Side-chain substitutions in an antibody against a Rap1a immunity protein domain

The target is a Rap1a immunity protein domain-containing protein from Tritonibacter mobilis: MCVAFLFSGTLVSAGSISGNDLLEGCEADNPIGVERGFCLGFIMGAVDGLKWGALRGIQLVKPDEFDSESYNAITDLALQTCPPDGVENGQIVDIVVQYLAANPQARHNSARALIQLALSESFPCF

The starting binder is an antibody Fv: VH: QVQLQHSGGGLEQPGGSLRISCAASGFTNNHGVMSWVRQAPGKGLQWVSTIYYFSDDGHYADSVRGRFTVSRDTSKNMVYLQMNSLRVEDTALYYCVKHDHSSQFWGQGTLVTVSS VL: DIQMTQSPATLSVSPGETVTLSCRASQSVNGRLAWYRHKAGQAPMILVSGILSQQSGAPARFSGSGYGTEFTLTITSLQSEDFAVYYCLQFKTSLHTFGQGTKVEVK

A model of the two together, with the target as the first chain:
Amino acid sequence: MCVAFLFSGTLVSAGSISGNDLLEGCEADNPIGVERGFCLGFIMGAVDGLKWGALRGIQLVKPDEFDSESYNAITDLALQTCPPDGVENGQIVDIVVQYLAANPQARHNSARALIQLALSESFPCF
Amino acid sequence: QVQLQHSGGGLEQPGGSLRISCAASGFTNNHGVMSWVRQAPGKGLQWVSTIYYFSDDGHYADSVRGRFTVSRDTSKNMVYLQMNSLRVEDTALYYCVKHDHSSQFWGQGTLVTVSS
Amino acid sequence: DIQMTQSPATLSVSPGETVTLSCRASQSVNGRLAWYRHKAGQAPMILVSGILSQQSGAPARFSGSGYGTEFTLTITSLQSEDFAVYYCLQFKTSLHTFGQGTKVEVK
């Protein structure tokens, strides 16, 4: 199980886990919950990390030019993702899992990159 | 090459029903966001409905809510608009719209005419 | 829901001019606004989305600005294909709404 091996002392960043690893964790039949905790935690952590990374990069370059409205617009642009009001975390997880299942040809790529693609395809900026 | 092929338009009477459809071909994603947009004669554009990625729930303009139902068949890469309780003001050219990656693709439109 | 009001309704201009079109939202749309060009007999074309000035494939002469409730589209050096109707669209909510359109016509 990818989660168990990641904890066993191998230094692996969230960006090195593949779409195959993520899907395996998300589709596990075991009711124990460790694999489900990995699935939810990884996806929501990756979303938060992508937003934080985009925001921090811009704050370091242009610290005096931002207000709270600009921050949201900038993270939308950086992620190419415009979720409408009312989108819930469970919905985001469902979308990512279905995207991975529907795209076997891409699952060898980074899970983080696939999460970003799934969201940008699901919540385009019109 | 990608295509959005419309079918099902035509003439109907007020109170009648009509189903229009849009076939998407050549896209790498069969589960993407699809929308219906219409333009009545001499009027501007109106966003009618959207069905989101892997969602069965449609979102609708107030003027059609409760009368129109958007749906899709992902195995055939089809999107449908079931139009019930038609009114004269539903007369319009109906476009289907599909997002694929960062691009937006529009069909040629199909004319729906509602008149007695 | 969120209402979009465009001004002016009609704009008569000459080729090569620079023009600015306005769009006002009834409440903040947090930069989630797009501009479309609709030429007669063709499907609409998206020009600008969000705070990005251009969409892939859109001419460089189109740029958008605004964030909350007030938005502008600027067209520099108007070309013959730019005589068309322009629409703003808010996509902050799942119920997207267009403005009523601005017709740009030759003087």
């Amino acid at each position: 199980m990818c989660v168990a091996f990641l904890f066993s002392g191998t230094l692996v960043s969230a960006g090195s886990i593949s779409g195959n690893d993520l899907l395996e964790g998300c589709e596990a039949d075991n009711p124990i919950g460790v694999e489900r905790g990995f699935c939810l935690g990884f996806i929501m952590g990756a979303v938060d990390g992508l937003k934080w990374g985009a925001l921090r990069g811009i704050q370091l370059v242009k610290p005096d030019e931002f207000d709270s409205e600009s921050y949201n617009a900038i993270t939308d642009l950086a992620l190419q993702t415009c979720p409408p009001d009312g989108v819930e975390n469970g919905q985001i997880v469902d979308i990512v899992v279905q995207y991975l299942a529907a795209n076997p040809q891409a699952r060898h790529n980074s899970a983080r990159a696939l999460i970003q693609l799934a969201l940008s395809e699901s919540f385009p900026c019109f | 090459q990608v295509q959005l092929q419309h079918s099902g338009g035509g003439l109907e009477q007020p109170g009648g029903s009509l189903r229009i459809s849009c076939a998407a071909s050549g896209f790498t994603n069969n589960h993407g966001v699809m929308s219906w947009v219409r333009q009545a004669p001499g009027k501007g554009l109106q966003w009618v409905s959207t069905i989101y990625y892997f969602s069965d729930d449609g979102h609708y303009a107030d003027s059609v809510r409760g009368r129109f139902t958007v749906s899709r068949d992902t195995s055939k890469n089809m999107v449908y608009l079931q139009m019930n309780s038609l009114r004269v003001e539903d007369t319009a050219l109906y476009y289907c719209v599909k997002h694929d990656h960062s691009s937006q693709f529009w069909g040629q439109g199909t004319l729906v005419t509602v008149s007695s | 829901d969120i209402q979009m009001t465009q001004s002016p309704a009609t704009l008569s201009v000459s080729p090569g001019e620079t023009v600015t079109l306005s769009c006002r939202a009834s409440q903040s749309v947090n930069g989630r606004l797009a501009w479309y060009r609709h030429k007669a007999g063709q499907a609409p074309m998206i020009l600008v989305s969000g705070i990005l000035s251009q969409q892939s494939g859109a001419p460089a002469r189109f740029s958008g600005s605004g964030y909350g409730t007030e938005f502008t589209l600027t067209i520099t050096s108007l070309q013959s294909e730019d005589f068309a109707v322009y629409y703003c669209l808010q996509f902050k909510t799942s119920l997207h709404t267009f403005g009523q359109g601005t017709k740009v016509e030759v003087k």

Numbering is sequential along each chain. The site spans the target's helix around Asp76, the following loop, the helix carrying Ile95, and the C-terminal stretch from Glu121 to Phe126. All structures and outcomes here are computed predictions, untested by experiment.

Trial 1. The variant changing light-chain arginine 32 to histidine, threonine 93 to asparagine and serine 94 to proline is predicted to bind far less tightly than the starting design, which remains the current lead. No reliable pose emerges. Arg32 in CDR-L1 forms a salt bridge with target Asp76, which the shorter, mostly neutral histidine probably cannot replace. The other two original residues only graze the target.

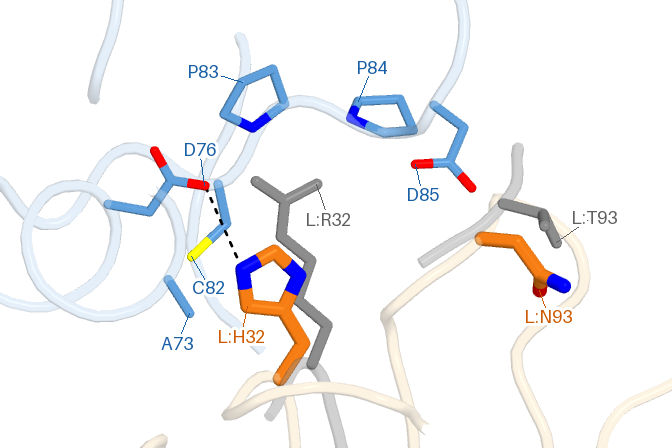
Light-chain arginine 32 to histidine and threonine 93 to asparagine, with old side chains gray, new ones orange, and target residues including Asp76 and Asp85 blue. These views use one predicted model apiece and draw its polar contacts as dashes; the text goes by what most predictions agree on, which may be fewer bonds.

Trial 2. With heavy-chain histidine 101 to arginine and light-chain arginine 32 to serine, predicted engagement is much worse than the current lead's. The binder cannot be placed confidently. His101 in CDR-H3 hydrogen-bonds to target Glu121, and although arginine could complement that charge, serine is presumably too short to reach target Asp76.

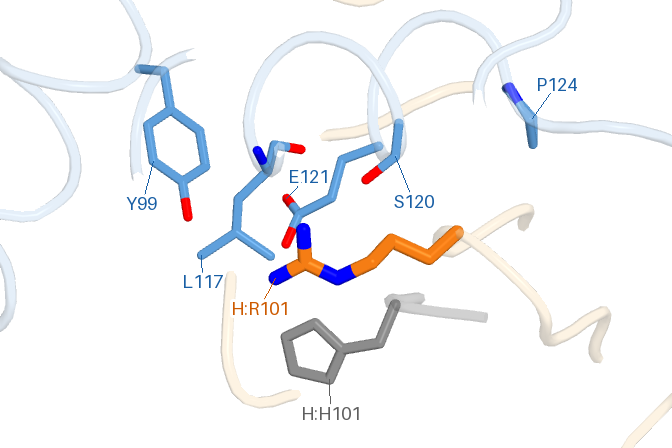
Heavy-chain histidine 101 to arginine, overlaid on the earlier pose, with target Ser120 and Glu121.

Trial 3. With light-chain arginine 32 to tyrosine and isoleucine 51 to leucine, the modelled binder holds the target more tightly and becomes the current lead. Tyr32 trades the salt bridge for a hydrogen bond to target Asp76 and lays its ring against Ala73, Leu77 and Cys82, plausibly suiting this partly nonpolar surface. In CDR-L2, position 51 moves from target Ile74 to Leu77. The pose also shifts, so credit cannot be divided.

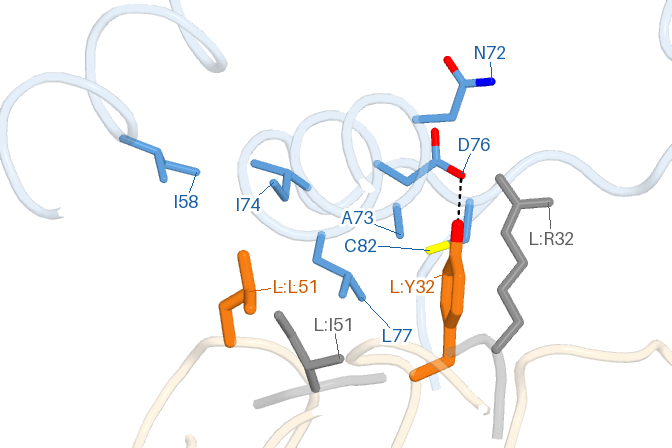
Light-chain arginine 32 to tyrosine and isoleucine 51 to leucine, with target Ile74, Asp76 and Leu77.

Trial 4. Following heavy-chain valine 33 to phenylalanine and phenylalanine 54 to tyrosine, plus light-chain tyrosine 32 to phenylalanine, predicted affinity falls sharply. There is no dependable pose. Phe32 lacks the hydroxyl that bonds to target Asp76, while the heavy-chain substitutions enlarge residues already resting on target Pro124 and Ile95.

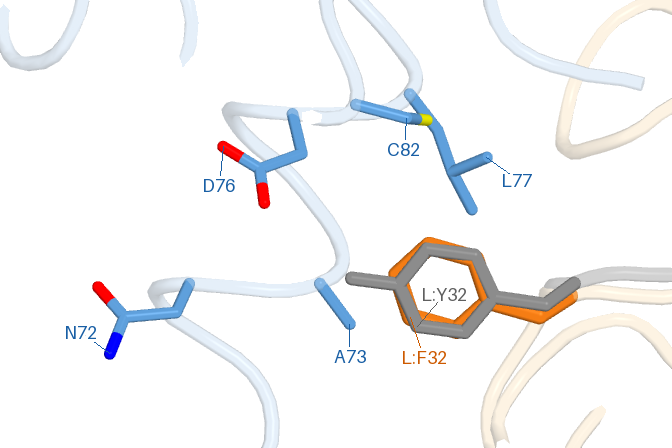
Light-chain tyrosine 32 to phenylalanine, with target Ala73, Asp76 and Leu77.

Trial 5. Changing heavy-chain tyrosine 52 to glutamate and phenylalanine 54 to glycine is predicted to be severely detrimental to binding. The binder's placement is uncertain. In the current lead, these CDR-H2 rings cover target Pro84, Phe123 and Ile95, a nonpolar patch probably ill served by a charge and a missing side chain.

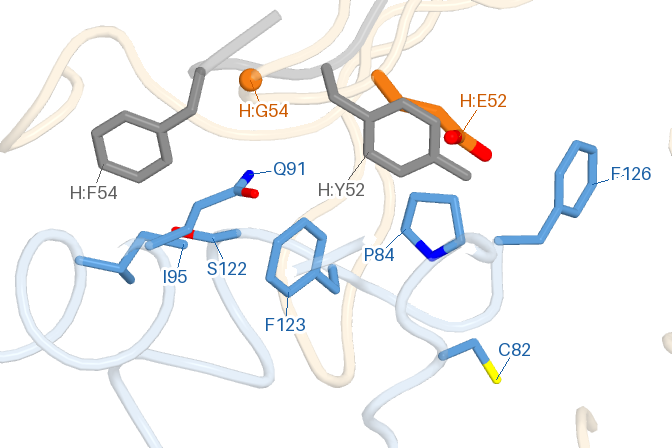
Heavy-chain tyrosine 52 to glutamate and phenylalanine 54 to glycine, with target Pro84, Ile95 and Phe123.

Trial 6. Heavy-chain tyrosine 53 to glutamate with light-chain tyrosine 32 to phenylalanine is a large predicted regression. No convincing pose results. Tyr53 only brushes target Gln98, so suspicion falls on the lost Tyr32 hydroxyl, as in trial 4, though the added charge could also contribute.

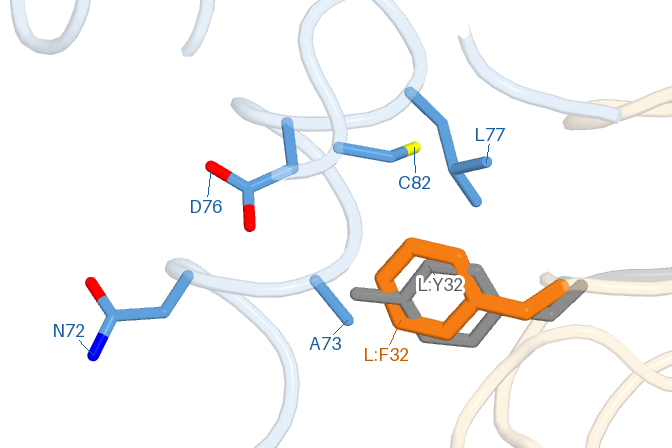
Light-chain tyrosine 32 to phenylalanine, with target Asp76 and Cys82.

Trial 7. The heavy-chain serine 102 to proline variant is predicted to bind more tightly and becomes the current lead. Ser102 scarcely meets target Gln80, and proline makes no persistent contact, but neighbouring His101 now packs against Gln80. Proline restricts the backbone, so it may help by shaping CDR-H3.

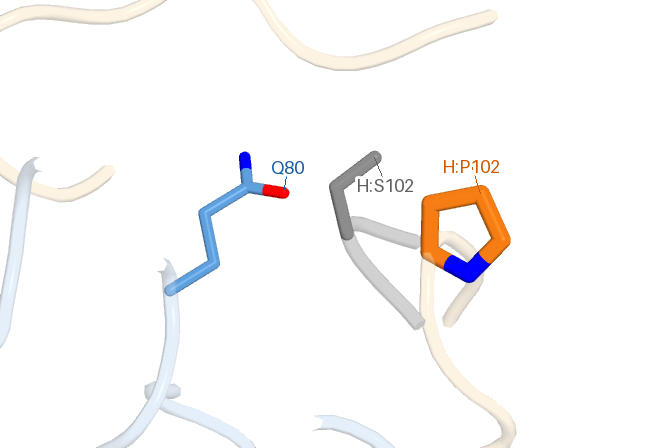
Heavy-chain serine 102 to proline, with target Gln80.

Trial 8. With heavy-chain asparagine 29 to leucine, valine 33 to tyrosine and histidine 101 to glycine, the target is engaged less well in the prediction. Tyr33 in CDR-H1 keeps valine's contact with target Pro124 and adds hydrogen bonds to the C-terminal backbone. However, Leu29 leaves target Glu121, and Gly101 gives up histidine's packing on Gln80, Ser120 and Glu121. CDR-H2 also loses contacts, and these losses apparently outweigh the new bonds.

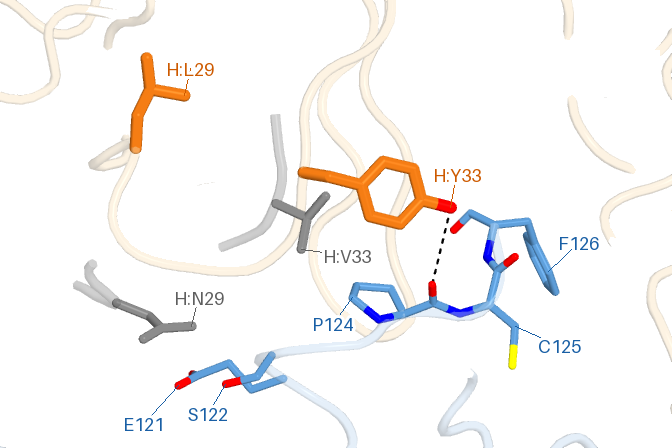
Heavy-chain valine 33 to tyrosine and asparagine 29 to leucine, with target Glu121, Pro124 and Phe126.

Trial 9. With heavy-chain serine 55 to asparagine and histidine 99 to leucine, plus light-chain asparagine 30 to tyrosine, predicted binding tightens, giving a new current lead. Leu99 retains histidine's partners, target Pro124 and Phe126, and may better match their nonpolar character. Tyr30 extends a contact with target Ala73 to Ser70, while Asn55 just reaches target Gln91. Heavy-chain Gly32 gains a backbone hydrogen bond to target Glu121. No substitution is isolated.

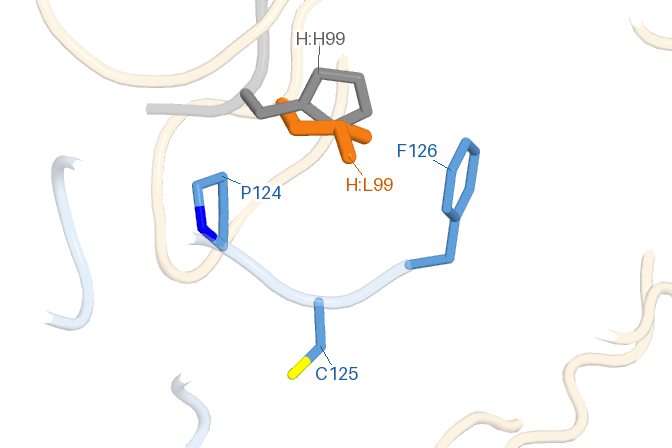
Heavy-chain histidine 99 to leucine, with target Pro124 and Phe126.

Trial 10. After heavy-chain phenylalanine 54 to leucine, with light-chain tyrosine 30 to phenylalanine and tyrosine 32 to arginine, computed affinity decreases. Arg32 restores the salt bridge to target Asp76 but lacks the ring's packing on Ala73 and Cys82. Leu54 and Phe30 keep their predecessors' partners, making position 32 a plausible cause.

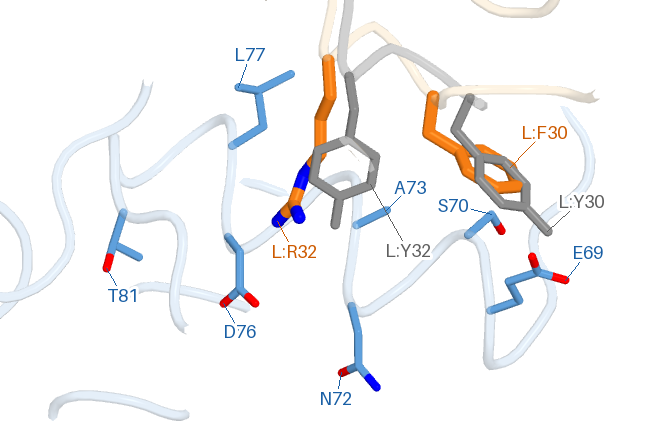
Light-chain tyrosine 32 to arginine and tyrosine 30 to phenylalanine, with target Ser70, Ala73 and Asp76.

Trial 11. Changing heavy-chain histidine 31 to tyrosine and light-chain leucine 52 to serine is predicted to be about neutral for binding, so the current lead stays. Tyr31 keeps the contact with target Glu121, adding packing on Tyr99 and a hydrogen bond to Asn103. Neither residue at 52 contacts the target steadily. The contacts do not explain why nothing is gained.

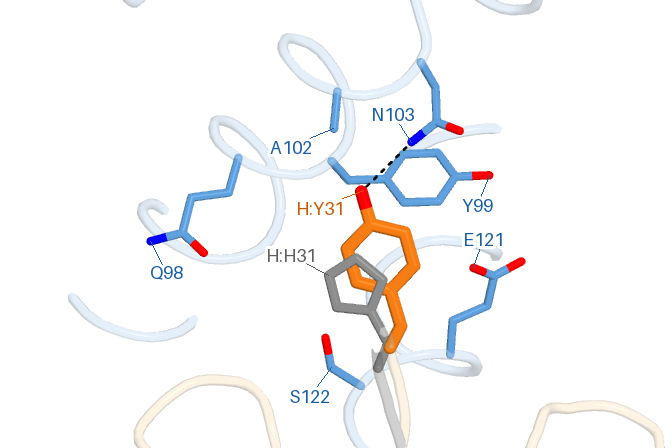
Heavy-chain histidine 31 to tyrosine, with target Tyr99, Asn103 and Glu121.

Trial 12. Heavy-chain glycine 32 to arginine, with light-chain tyrosine 32 to threonine and leucine 89 to tyrosine, is a major predicted step backward. No trustworthy pose is found. Threonine is probably too short for target Asp76, and the larger residues may crowd the heavy-chain backbone bond to target Glu121 and the space where Leu89 meets target Phe126.

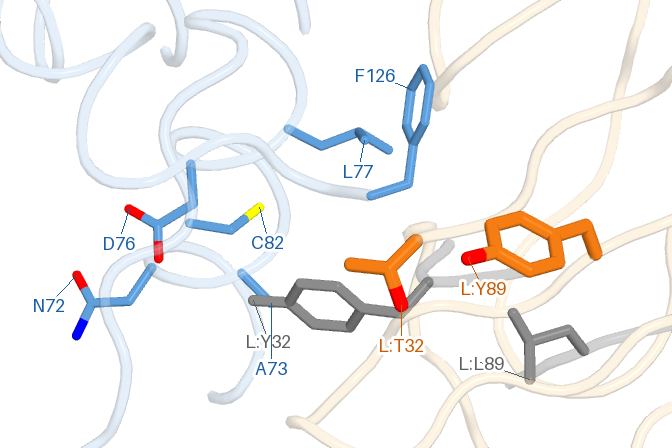
Light-chain tyrosine 32 to threonine and leucine 89 to tyrosine, with target Asp76 and Phe126.

Trial 13. The variant combining heavy-chain phenylalanine 54 to valine with light-chain leucine 51 to threonine and leucine 89 to isoleucine is predicted to bind less tightly. Val54 still touches target Ile95 and Phe123, and Ile89 still meets target Phe126. The clearest loss is the contact with target Leu77, which the smaller, more polar Thr51 fails to keep.

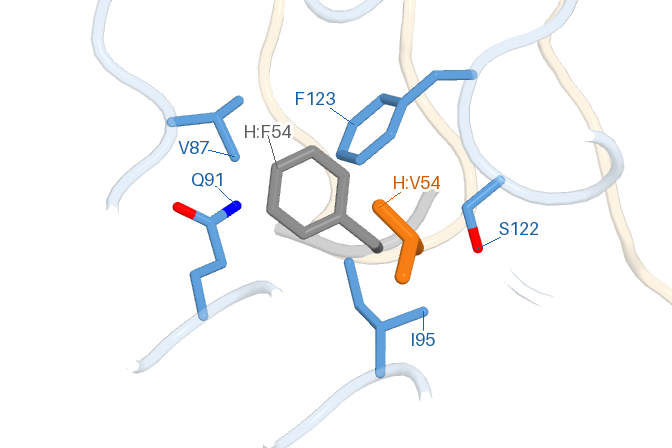
Heavy-chain phenylalanine 54 to valine, with target Ile95, Ser122 and Phe123.

Trial 14. With light-chain tyrosine 30 to glycine and tyrosine 32 to leucine, modelled engagement is far worse. Gly30 only skims target Ser70 and Ala73. Leu32 retains target Ala73 and Leu77 but loses Cys82 and the Asp76 hydrogen bond, suggesting that nonpolar contact alone serves this helix poorly.

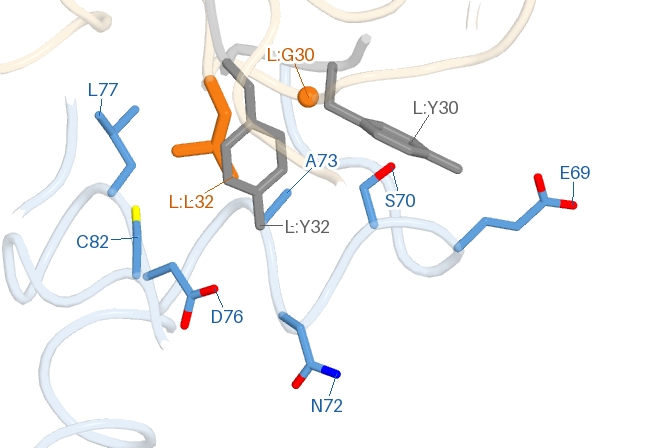
Light-chain tyrosine 32 to leucine and tyrosine 30 to glycine, with target Ser70, Ala73 and Asp76.

The best design comes from trial 9 and is predicted to bind far better than the start, with moderate confidence in its interface. It carries heavy-chain Asn55, Leu99 and Pro102 and light-chain Tyr30, Tyr32 and Leu51: VH: QVQLQHSGGGLEQPGGSLRISCAASGFTNNHGVMSWVRQAPGKGLQWVSTIYYFNDDGHYADSVRGRFTVSRDTSKNMVYLQMNSLRVEDTALYYCVKLDHPSQFWGQGTLVTVSS VL: DIQMTQSPATLSVSPGETVTLSCRASQSVYGYLAWYRHKAGQAPMILVSGLLSQQSGAPARFSGSGYGTEFTLTITSLQSEDFAVYYCLQFKTSLHTFGQGTKVEVK

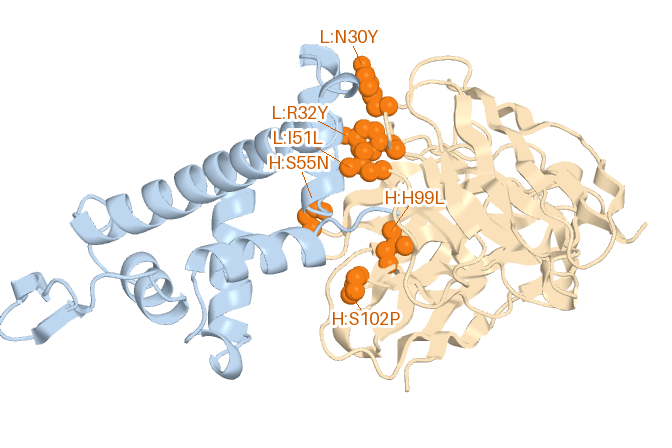
The final complex, target pale blue and binder pale orange, with substituted side chains as orange spheres.

Against the target's Ala73–Leu77 helix face, the predictions favor light-chain Tyr32, which both packs and hydrogen-bonds to Asp76, flanked by Tyr30 and Leu51. Around target Pro124 and Phe126, they favor nonpolar packing from heavy-chain Val33 and Leu99 and light-chain Leu89 and Phe91. They also favor heavy-chain rings at 52 and 54 over target Phe123, Gly32 against Glu121, and Pro102 beside His101. They argue against shortening light-chain 32 or removing its polar tip, and against stripping the CDR-H2 rings. Only Pro102 is tested alone, so the other preferences remain inferences.